# Side-chain changes in a minibinder against a putative pyridoxamine 5'-phosphate oxidase domain

The target is a protein from unclassified Euryarchaeota that contains a putative pyridoxamine 5'-phosphate oxidase domain.

Target sequence: MTEYHLQRTDREITDPAEILEVVRMQAFMTIAMARAGVPYLATVNYAFDADRRAFYFHCAPTGKKVDVIEANPTVWCQILEDRGYIDGKCDWAYRSVQFPGTARFTSDPDEKRRALHVIIDKLERDPEAKRRLLAEANLDEVRVCRIDAGPFTGKKNLGPDAARRSARKPRARSTRLPRAQR

The starting binder is a helical protein of 67 residues: GEAKEFFKNNPELMKLALKVVAEWARKVIGYDDKQIKKYLDILKKGEADDKAYERLYEHLQDYLKKQ

Predicted complex (target, then binder):
């Protein structure tokens, strides 16, 4: 019996620690969803809770992503690490992780607080800022979505220049967006 | 690298580390048996990069601290 050793072997992330690196380091996740066969995408700031294998994000209490998810909880998610264009190659260095998931909004105050804690822990390095933001959170003014994740699959392109990981120019600053995504 | 040589010189610890990382990959990453087997085979053949063996060593160390 012969297995394929084609492009999938070249581009598959096989190391599960590398998948977790991508999952934990990126600021955004794109969520593909659908209602009545019509696709929709939302891009959110997220955090991953490894103990629960759950992703959390928060958003305004109303909106299209809320309506679509409540009608159909089945989602497909992608997290992309852009490592930049490879000069002279017409090719990009990247890592990506995809997974199916089941999304639901939670009304449980304990789960909301836990989700905000996971999100804030990802974003804030200063313990005082963490404490303040958690204390100031108004649970009634936000929706928290939990995505129970199915199996992760990873894909990467690490051509000779991409293997050096110096082709990407990070946006000025921290690895986190300074936006008030809540 | 150093982690890869450590496992070459300590095959019983390699066996333990592989068991530990497989359990972690199932629980945290959601790998199935096929994905587990593929990754473990790459490690056993010495075909992974040095970072993979450093991570394997870290899994072993974390496990041993809990014992």
């Amino acid at each position: 019996m012969t297995e394929y050793h084609l492009q999938r072997t070249d581009r598959e992330i096989t190391d599960p620690a590398e998948i977790l690196e991508v999952v934990r380091m990126q600021a955004f996740m794109t969520i593909a969803m659908a209602r009545a066969g019509v696709p929709y995408l939302a891009t959110v700031n997220y955090a991953f809770d490894a103990d629960r294998r759950a992703f959390y994000f928060h958003c305004a209490p109303t909106g299209k992503k809320v309506d679509v998810i409540e009608a159909n909880p089945t989602v497909w998610c992608q997290i992309l690490e852009d490592r930049g264009y490879i000069d002279g190659k017409c090719d990009w260095a990247y890592r990506s992780v995809q997974f199916p998931g089941t999304a639901r909004f939670t009304s449980d105050p304990d789960e909301k607080r836990r989700a905000l804690h996971v999100i804030i822990d990802k974003l804030e390095r200063d313990p005082e800022a963490k404490r303040r933001l958690l204390a100031e959170a108004n649970l009634d003014e936000v929706r928290v979505c939990r995505i129970d994740a199915g199996p992760f699959t990873g894909k990467k392109n690490l051509g000779p220049d991409a293997a050096r990981r110096s082709a990407r120019k990070p946006r000025a600053r921290s690895t986190r967006l300074p936006r008030a995504q809540r | 690298g150093e982690a890869k040589e450590f496992f070459k010189n300590n095959p019983e610890l390699m066996k333990l580390a592989l068991k530990v990382v497989a359990e972690w990959a199932r629980k945290v990453i959601g790998y199935d048996d096929k994905q587990i087997k593929k990754y473990l085979d790459i490690l056993k053949k010495g075909e992974a990069d040095d970072k993979a063996y450093e991570r394997l060593y870290e899994h072993l160390q974390d496990y041993l601290k809990k014992q």

The site centres on a target loop, E12 to D15, and the following helix, P16 to E21. It mixes acidic side chains with the nonpolar P16, A17, I19 and L20, and extends to F48, A50, R53, R95, P151 and F152. The binder meets it with its second, third and fourth helices and a connecting loop. However plausible, every structure and binding effect described here is computed rather than measured.

## 1. A25L+G30A

Computed against the starting design, A25L+G30A is strongly negative for binding. Binder A25, in helix 2, originally rests against target P16, while G30, in the next loop, grazes target R53 and P151. The mutant cannot be placed reliably on the target. Leucine may crowd the proline, or the loop may need glycine's flexibility.

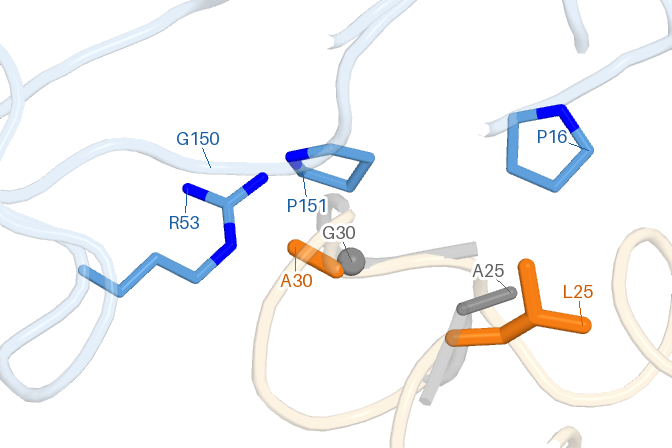
A25L and G30A beside target P16, R53, G150 and P151, with old side chains in gray, new ones in orange and target residues in blue. The close-ups each come from a single predicted structure, whose polar contacts are dashed; the discussion ignores those that don't recur across predictions.

## 2. A52T

With A52T, the modelled complex seems much more tightly bound. In binder helix 4, alanine only brushes target D15, whereas threonine sits against it. The larger side chain probably fills a gap, outweighing the loss of a hydrogen bond from binder Y39 to the same aspartate. This mutant becomes the running best.

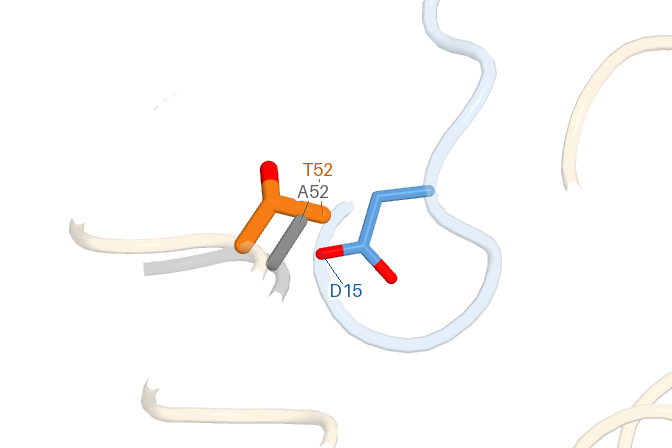
A52T beside target D15.

## 3. G1S+T52A

Judged against the running best, the G1S+T52A mutant's predicted hold is far looser. Neither residue at binder position 1 contacts the target steadily. Restoring alanine at 52 leaves only a faint contact with target D15; binder Y39 regains its hydrogen bond there, and binder R55 loses contact with target E18. Since the previous mutant isolates position 52, the reversal is the likely cause, and threonine stays.

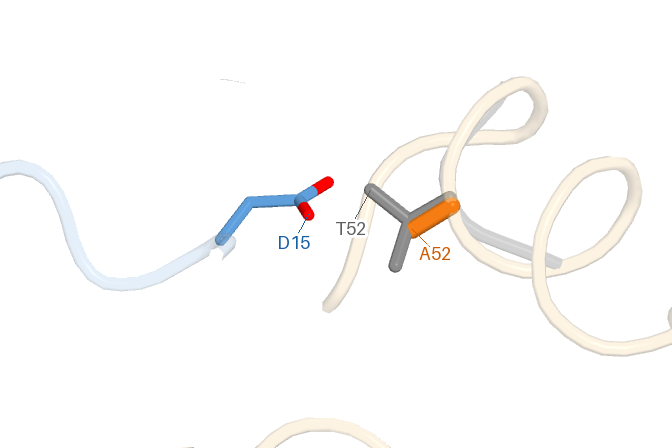
T52A beside target D15, with the old binder laid onto the new pose.

## 4. Y31V+R55V

The predicted binding call for Y31V+R55V is a large loss. In the running best, binder loop residue Y31 covers target P16 and I19 and hydrogen-bonds to the backbone of I13 and T14. Binder R55, in helix 4, forms salt bridges with target D15 and E21. No dependable binding arrangement emerges for the mutant. Short, nonpolar valine can supply neither the ring's reach nor the charge, so either change could be responsible.

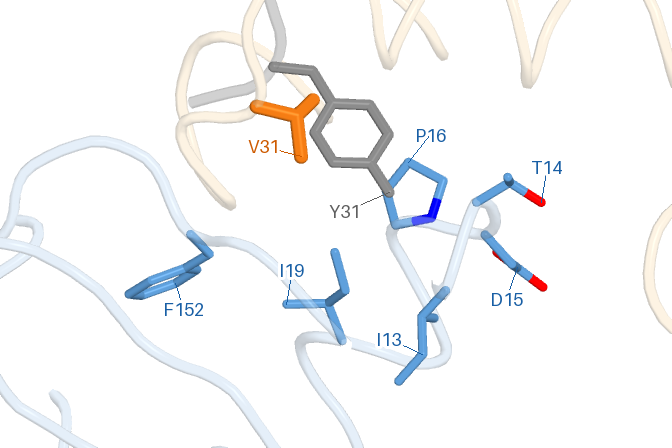
Y31V among target I13, T14, D15, P16, I19 and F152.

## 5. Q35E+R55K

After Q35E+R55K, the predicted interface is plausibly much less stable. Binder Q35, in helix 3, lies only lightly against target F152 and T153, and glutamate adds negative charge near an already acidic site. Lysine keeps the charge at 55 but lacks arginine's broad guanidinium group, which may help span target D15 and E21. The mutant's placement is uncertain, leaving both explanations open.

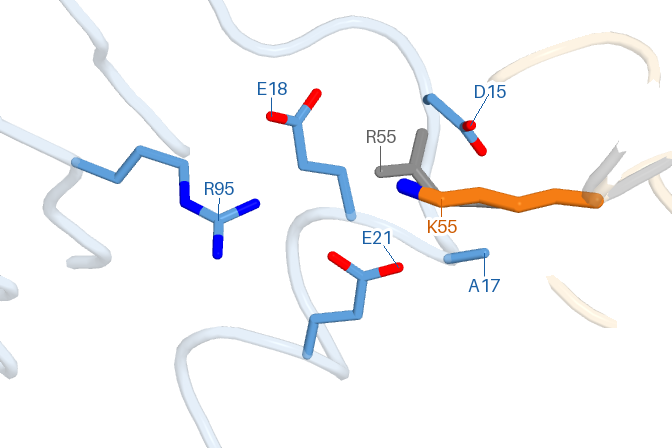
R55K near target D15, A17, E18, E21 and R95, with the mutant laid onto the earlier design's pose.

## 6. Y39V+R55K

Y39V+R55K, computed against the running best, is sharply negative for binding. Binder Y39, in helix 3, lies across target D15 and P16, a surface valine is probably too short to cover. The mutant finds no well-defined position on the target. Because lysine at 55 again has a companion change, its own cost remains unknown.

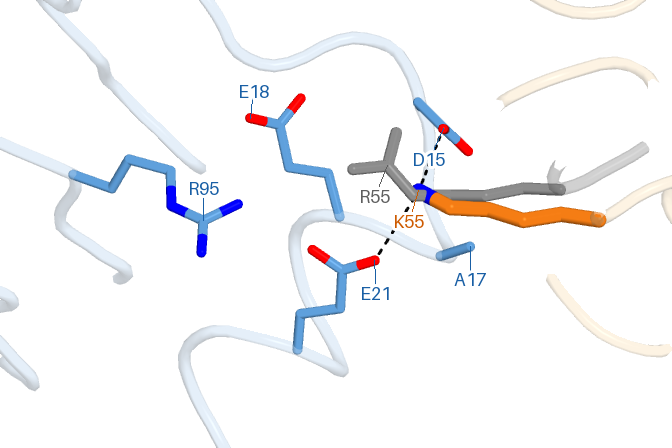
R55K near target D15, A17, E18, E21 and R95.

## 7. D32L

With D32L, the predicted complex seems far more loosely bound. Binder D32, in the loop between helices 2 and 3, has no persistent target contact, yet its replacement leaves the docking unresolved. The contacts do not explain this. Aspartate often stabilises the start of a helix, so leucine may disturb the binder's own shape.

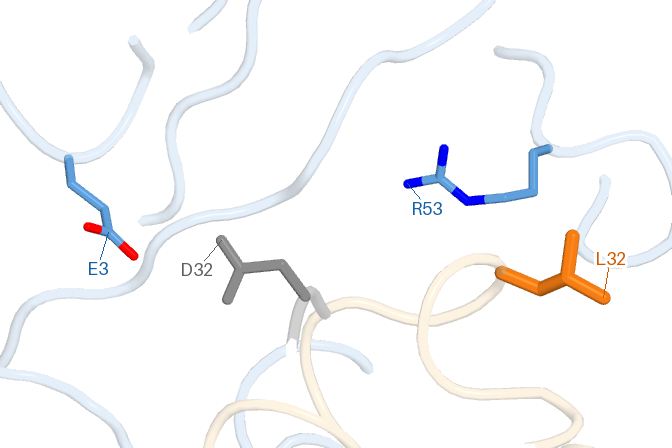
D32L near target E3 and R53, with the mutant laid onto the earlier design's pose.

## 8. I29W+R55S

The I29W+R55S mutant's modelled hold is much looser than that of the running best. Binder I29, at the end of helix 2, nestles among target P16, I19, L20 and F152, while its backbone hydrogen-bonds to R53 and F152. Tryptophan may overfill this hollow, and serine at 55 cannot form salt bridges. Without a reliable model of the complex, the two effects cannot be separated.

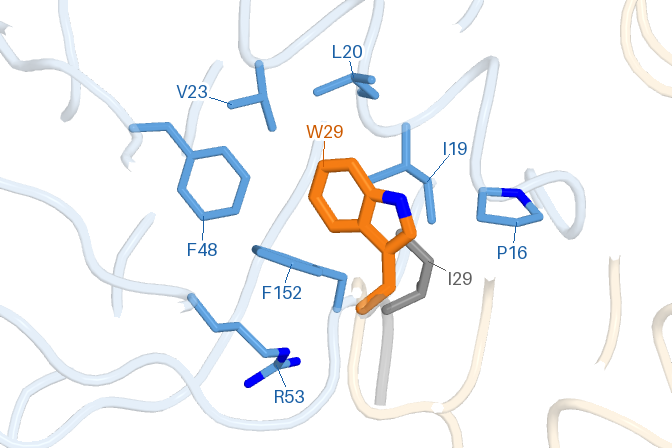
I29W among target P16, I19, L20, V23, F48, R53 and F152.

## 9. K27Q+Y39R

For K27Q+Y39R, the computed binding call is a heavy loss. Binder K27, in helix 2, merely skims target R53, whereas Y39 covers target D15 and P16. Arginine might seem a natural partner for the aspartate, but the mutant settles into no clear binding mode. An aromatic face may suit the proline better, although neither change is tested alone.

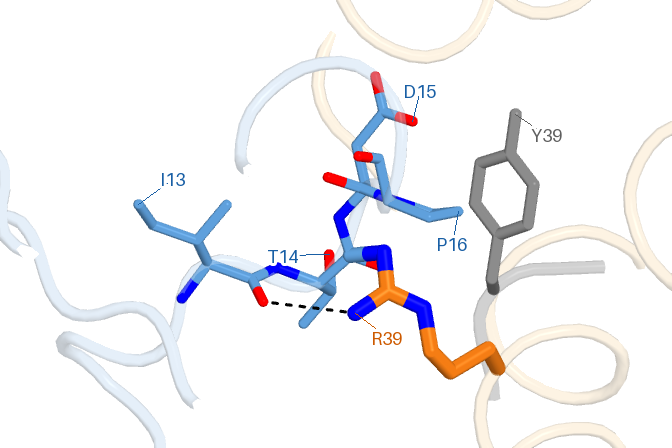
Y39R beside target I13, T14, D15 and P16.

## 10. K38P+I42Y

The modelled interface after K38P+I42Y is plausibly far less stable. Both binder residues lie in helix 3 against target T14, and K38 also forms a salt bridge with target E12. Proline removes that charge and tends to break helices, while tyrosine may be too bulky at 42. Either could explain why the mutant's position is poorly determined.

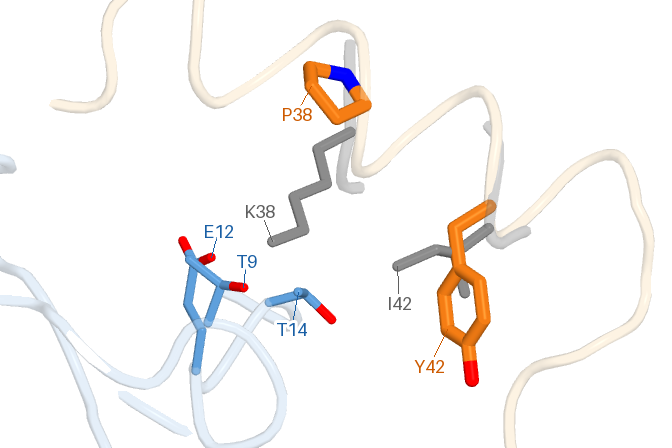
K38P and I42Y near target T9, E12 and T14, with the mutant laid onto the earlier design's pose.

## 11. W24Y+G30L

In the computed comparison with the running best, W24Y+G30L is strongly negative for binding. Binder W24, in helix 2, covers target P16, A17 and L20, and tyrosine would bring a hydroxyl to this nonpolar patch. No trustworthy complex results. As in the first mutant, G30 is replaced, which suggests, without establishing, that the loop needs glycine.

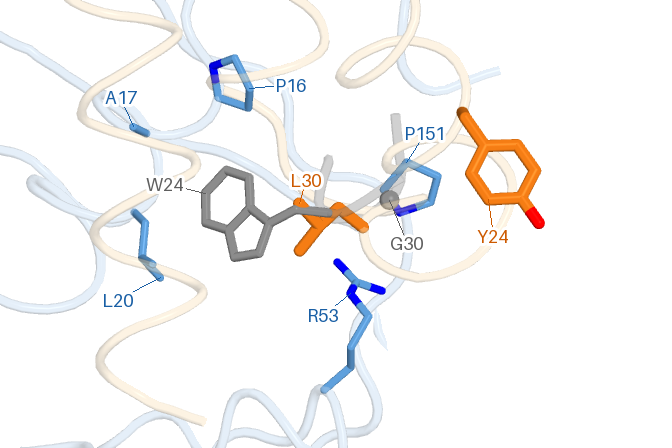
W24Y and G30L near target P16, A17, L20, R53 and P151, with the mutant laid onto the earlier design's pose.

## 12. D32N+R55S

With D32N+R55S, the complex is predicted to be much more loosely bound. Here the new contacts can be followed: binder N32 gains a hydrogen bond to target E3, but S55 only grazes target A17. The salt bridges to target D15 and E21 and the contact with E18 disappear. Their loss probably outweighs the new bond, though removing D32 may carry its own cost.

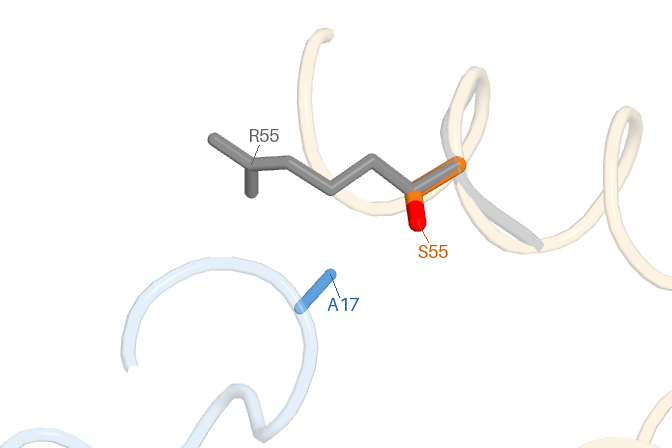
R55S beside target A17, with the old binder laid onto the new pose.

## 13. W24M+I42L

Judged against the running best, W24M+I42L has a firmer predicted hold. Binder M24 keeps tryptophan's contacts with target P16, A17 and L20, while L42 loses steady contact with target T14. Elsewhere, binder V28 reaches target F48 and A50, and R55 gains a salt bridge with target E18. Binder K38 lets go of target E12 and T14, and Y31 loses its hydrogen bond to target I13. Slimmer, flexible methionine may let helix 2 settle more snugly, but the credit belongs to the pair, and both are carried forward.

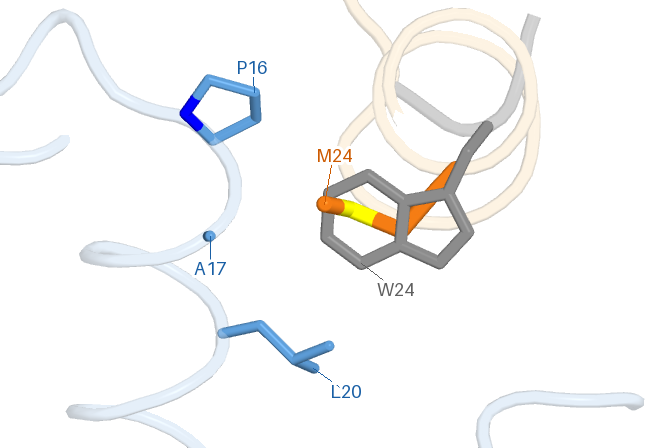
W24M against target P16, A17 and L20.

## 14. R55E

The predicted binding call for R55E is a large loss. Binder R55 now pairs with target D15, E18 and E21, and the mutant has no convincing placement. Glutamate would remove the like-charge proximity to target R95, but probably suffers more from facing the acidic cluster. This isolated change agrees with the poor predictions for every other mutant lacking R55.

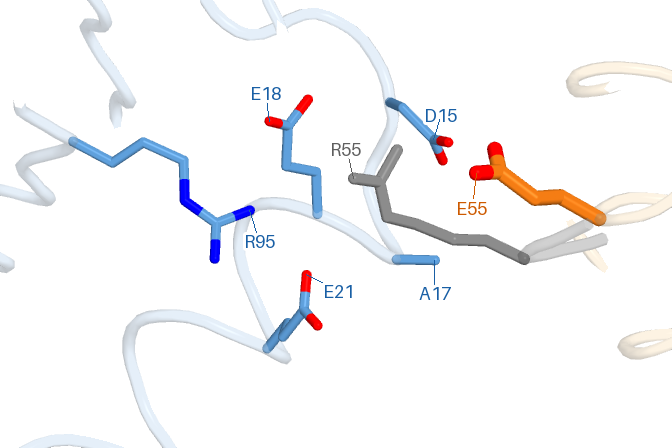
R55E near target D15, A17, E18, E21 and R95.

## 15. Y31F+E47K

After Y31F+E47K, the computed interface is plausibly more stable. Binder F31 gives up tyrosine's hydrogen bond to the target T14 backbone but lies against T14, as well as P16 and I19. Binder K38 recovers its salt bridge with target E12 and its contact with T14. Loop position 47 of the binder makes no steady target contact with either residue, though lysine might favour the acidic site from a distance. The hydroxyl at 31 appears dispensable, but neither change is isolated. Both are kept.

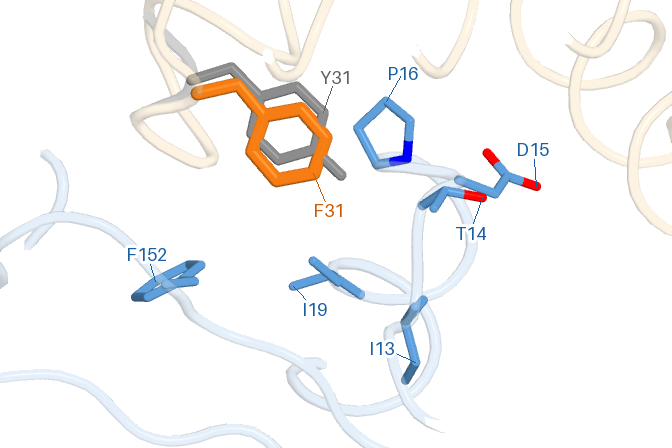
Y31F among target I13, T14, D15, P16, I19 and F152.

## What the target asks of a binder

The best design carries W24M+Y31F+I42L+E47K+A52T. It is predicted to bind far better than the starting design, with a confidently modelled interface.

Final sequence: GEAKEFFKNNPELMKLALKVVAEMARKVIGFDDKQIKKYLDLLKKGKADDKTYERLYEHLQDYLKKQ

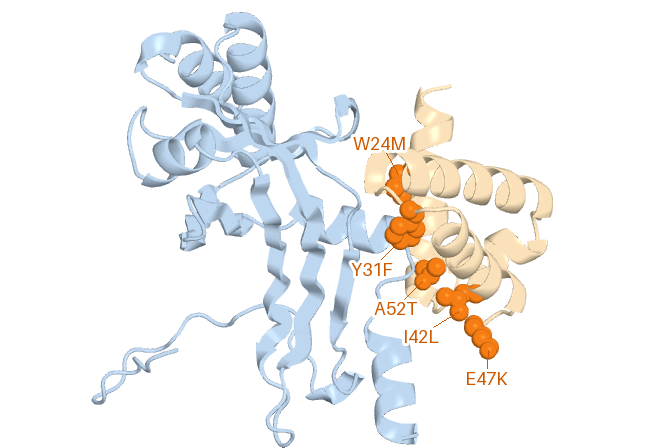
The final complex, with the target in pale blue, the binder in pale orange and side chains that differ from the start as orange spheres.

The predictions favour close nonpolar cover of target P16, A17, I19 and L20. In the binder, this comes from flexible M24, small A25, branched I29 and aromatic rings at 31 and 39, with V28 extending to target F48 and A50. Backbone hydrogen bonds join the end of binder helix 2 to target R53 and F152, and L42 meets target T14 in the final model.

Around this core, the predictions favour positive charge: binder R55 facing target D15, E18 and E21, and binder K38 facing target E12. Threonine is preferred to alanine at binder position 52, although its contact with target D15 is not evident in the final model.

The clearest changes to avoid, each predicted to be harmful alone, are glutamate at binder position 55 and leucine at 32. On the weaker evidence of paired changes, the predictions also favour keeping G30 and R55, and avoiding extra bulk at 25 or 29, loss of the rings at 31 or 39, and proline in helix 3.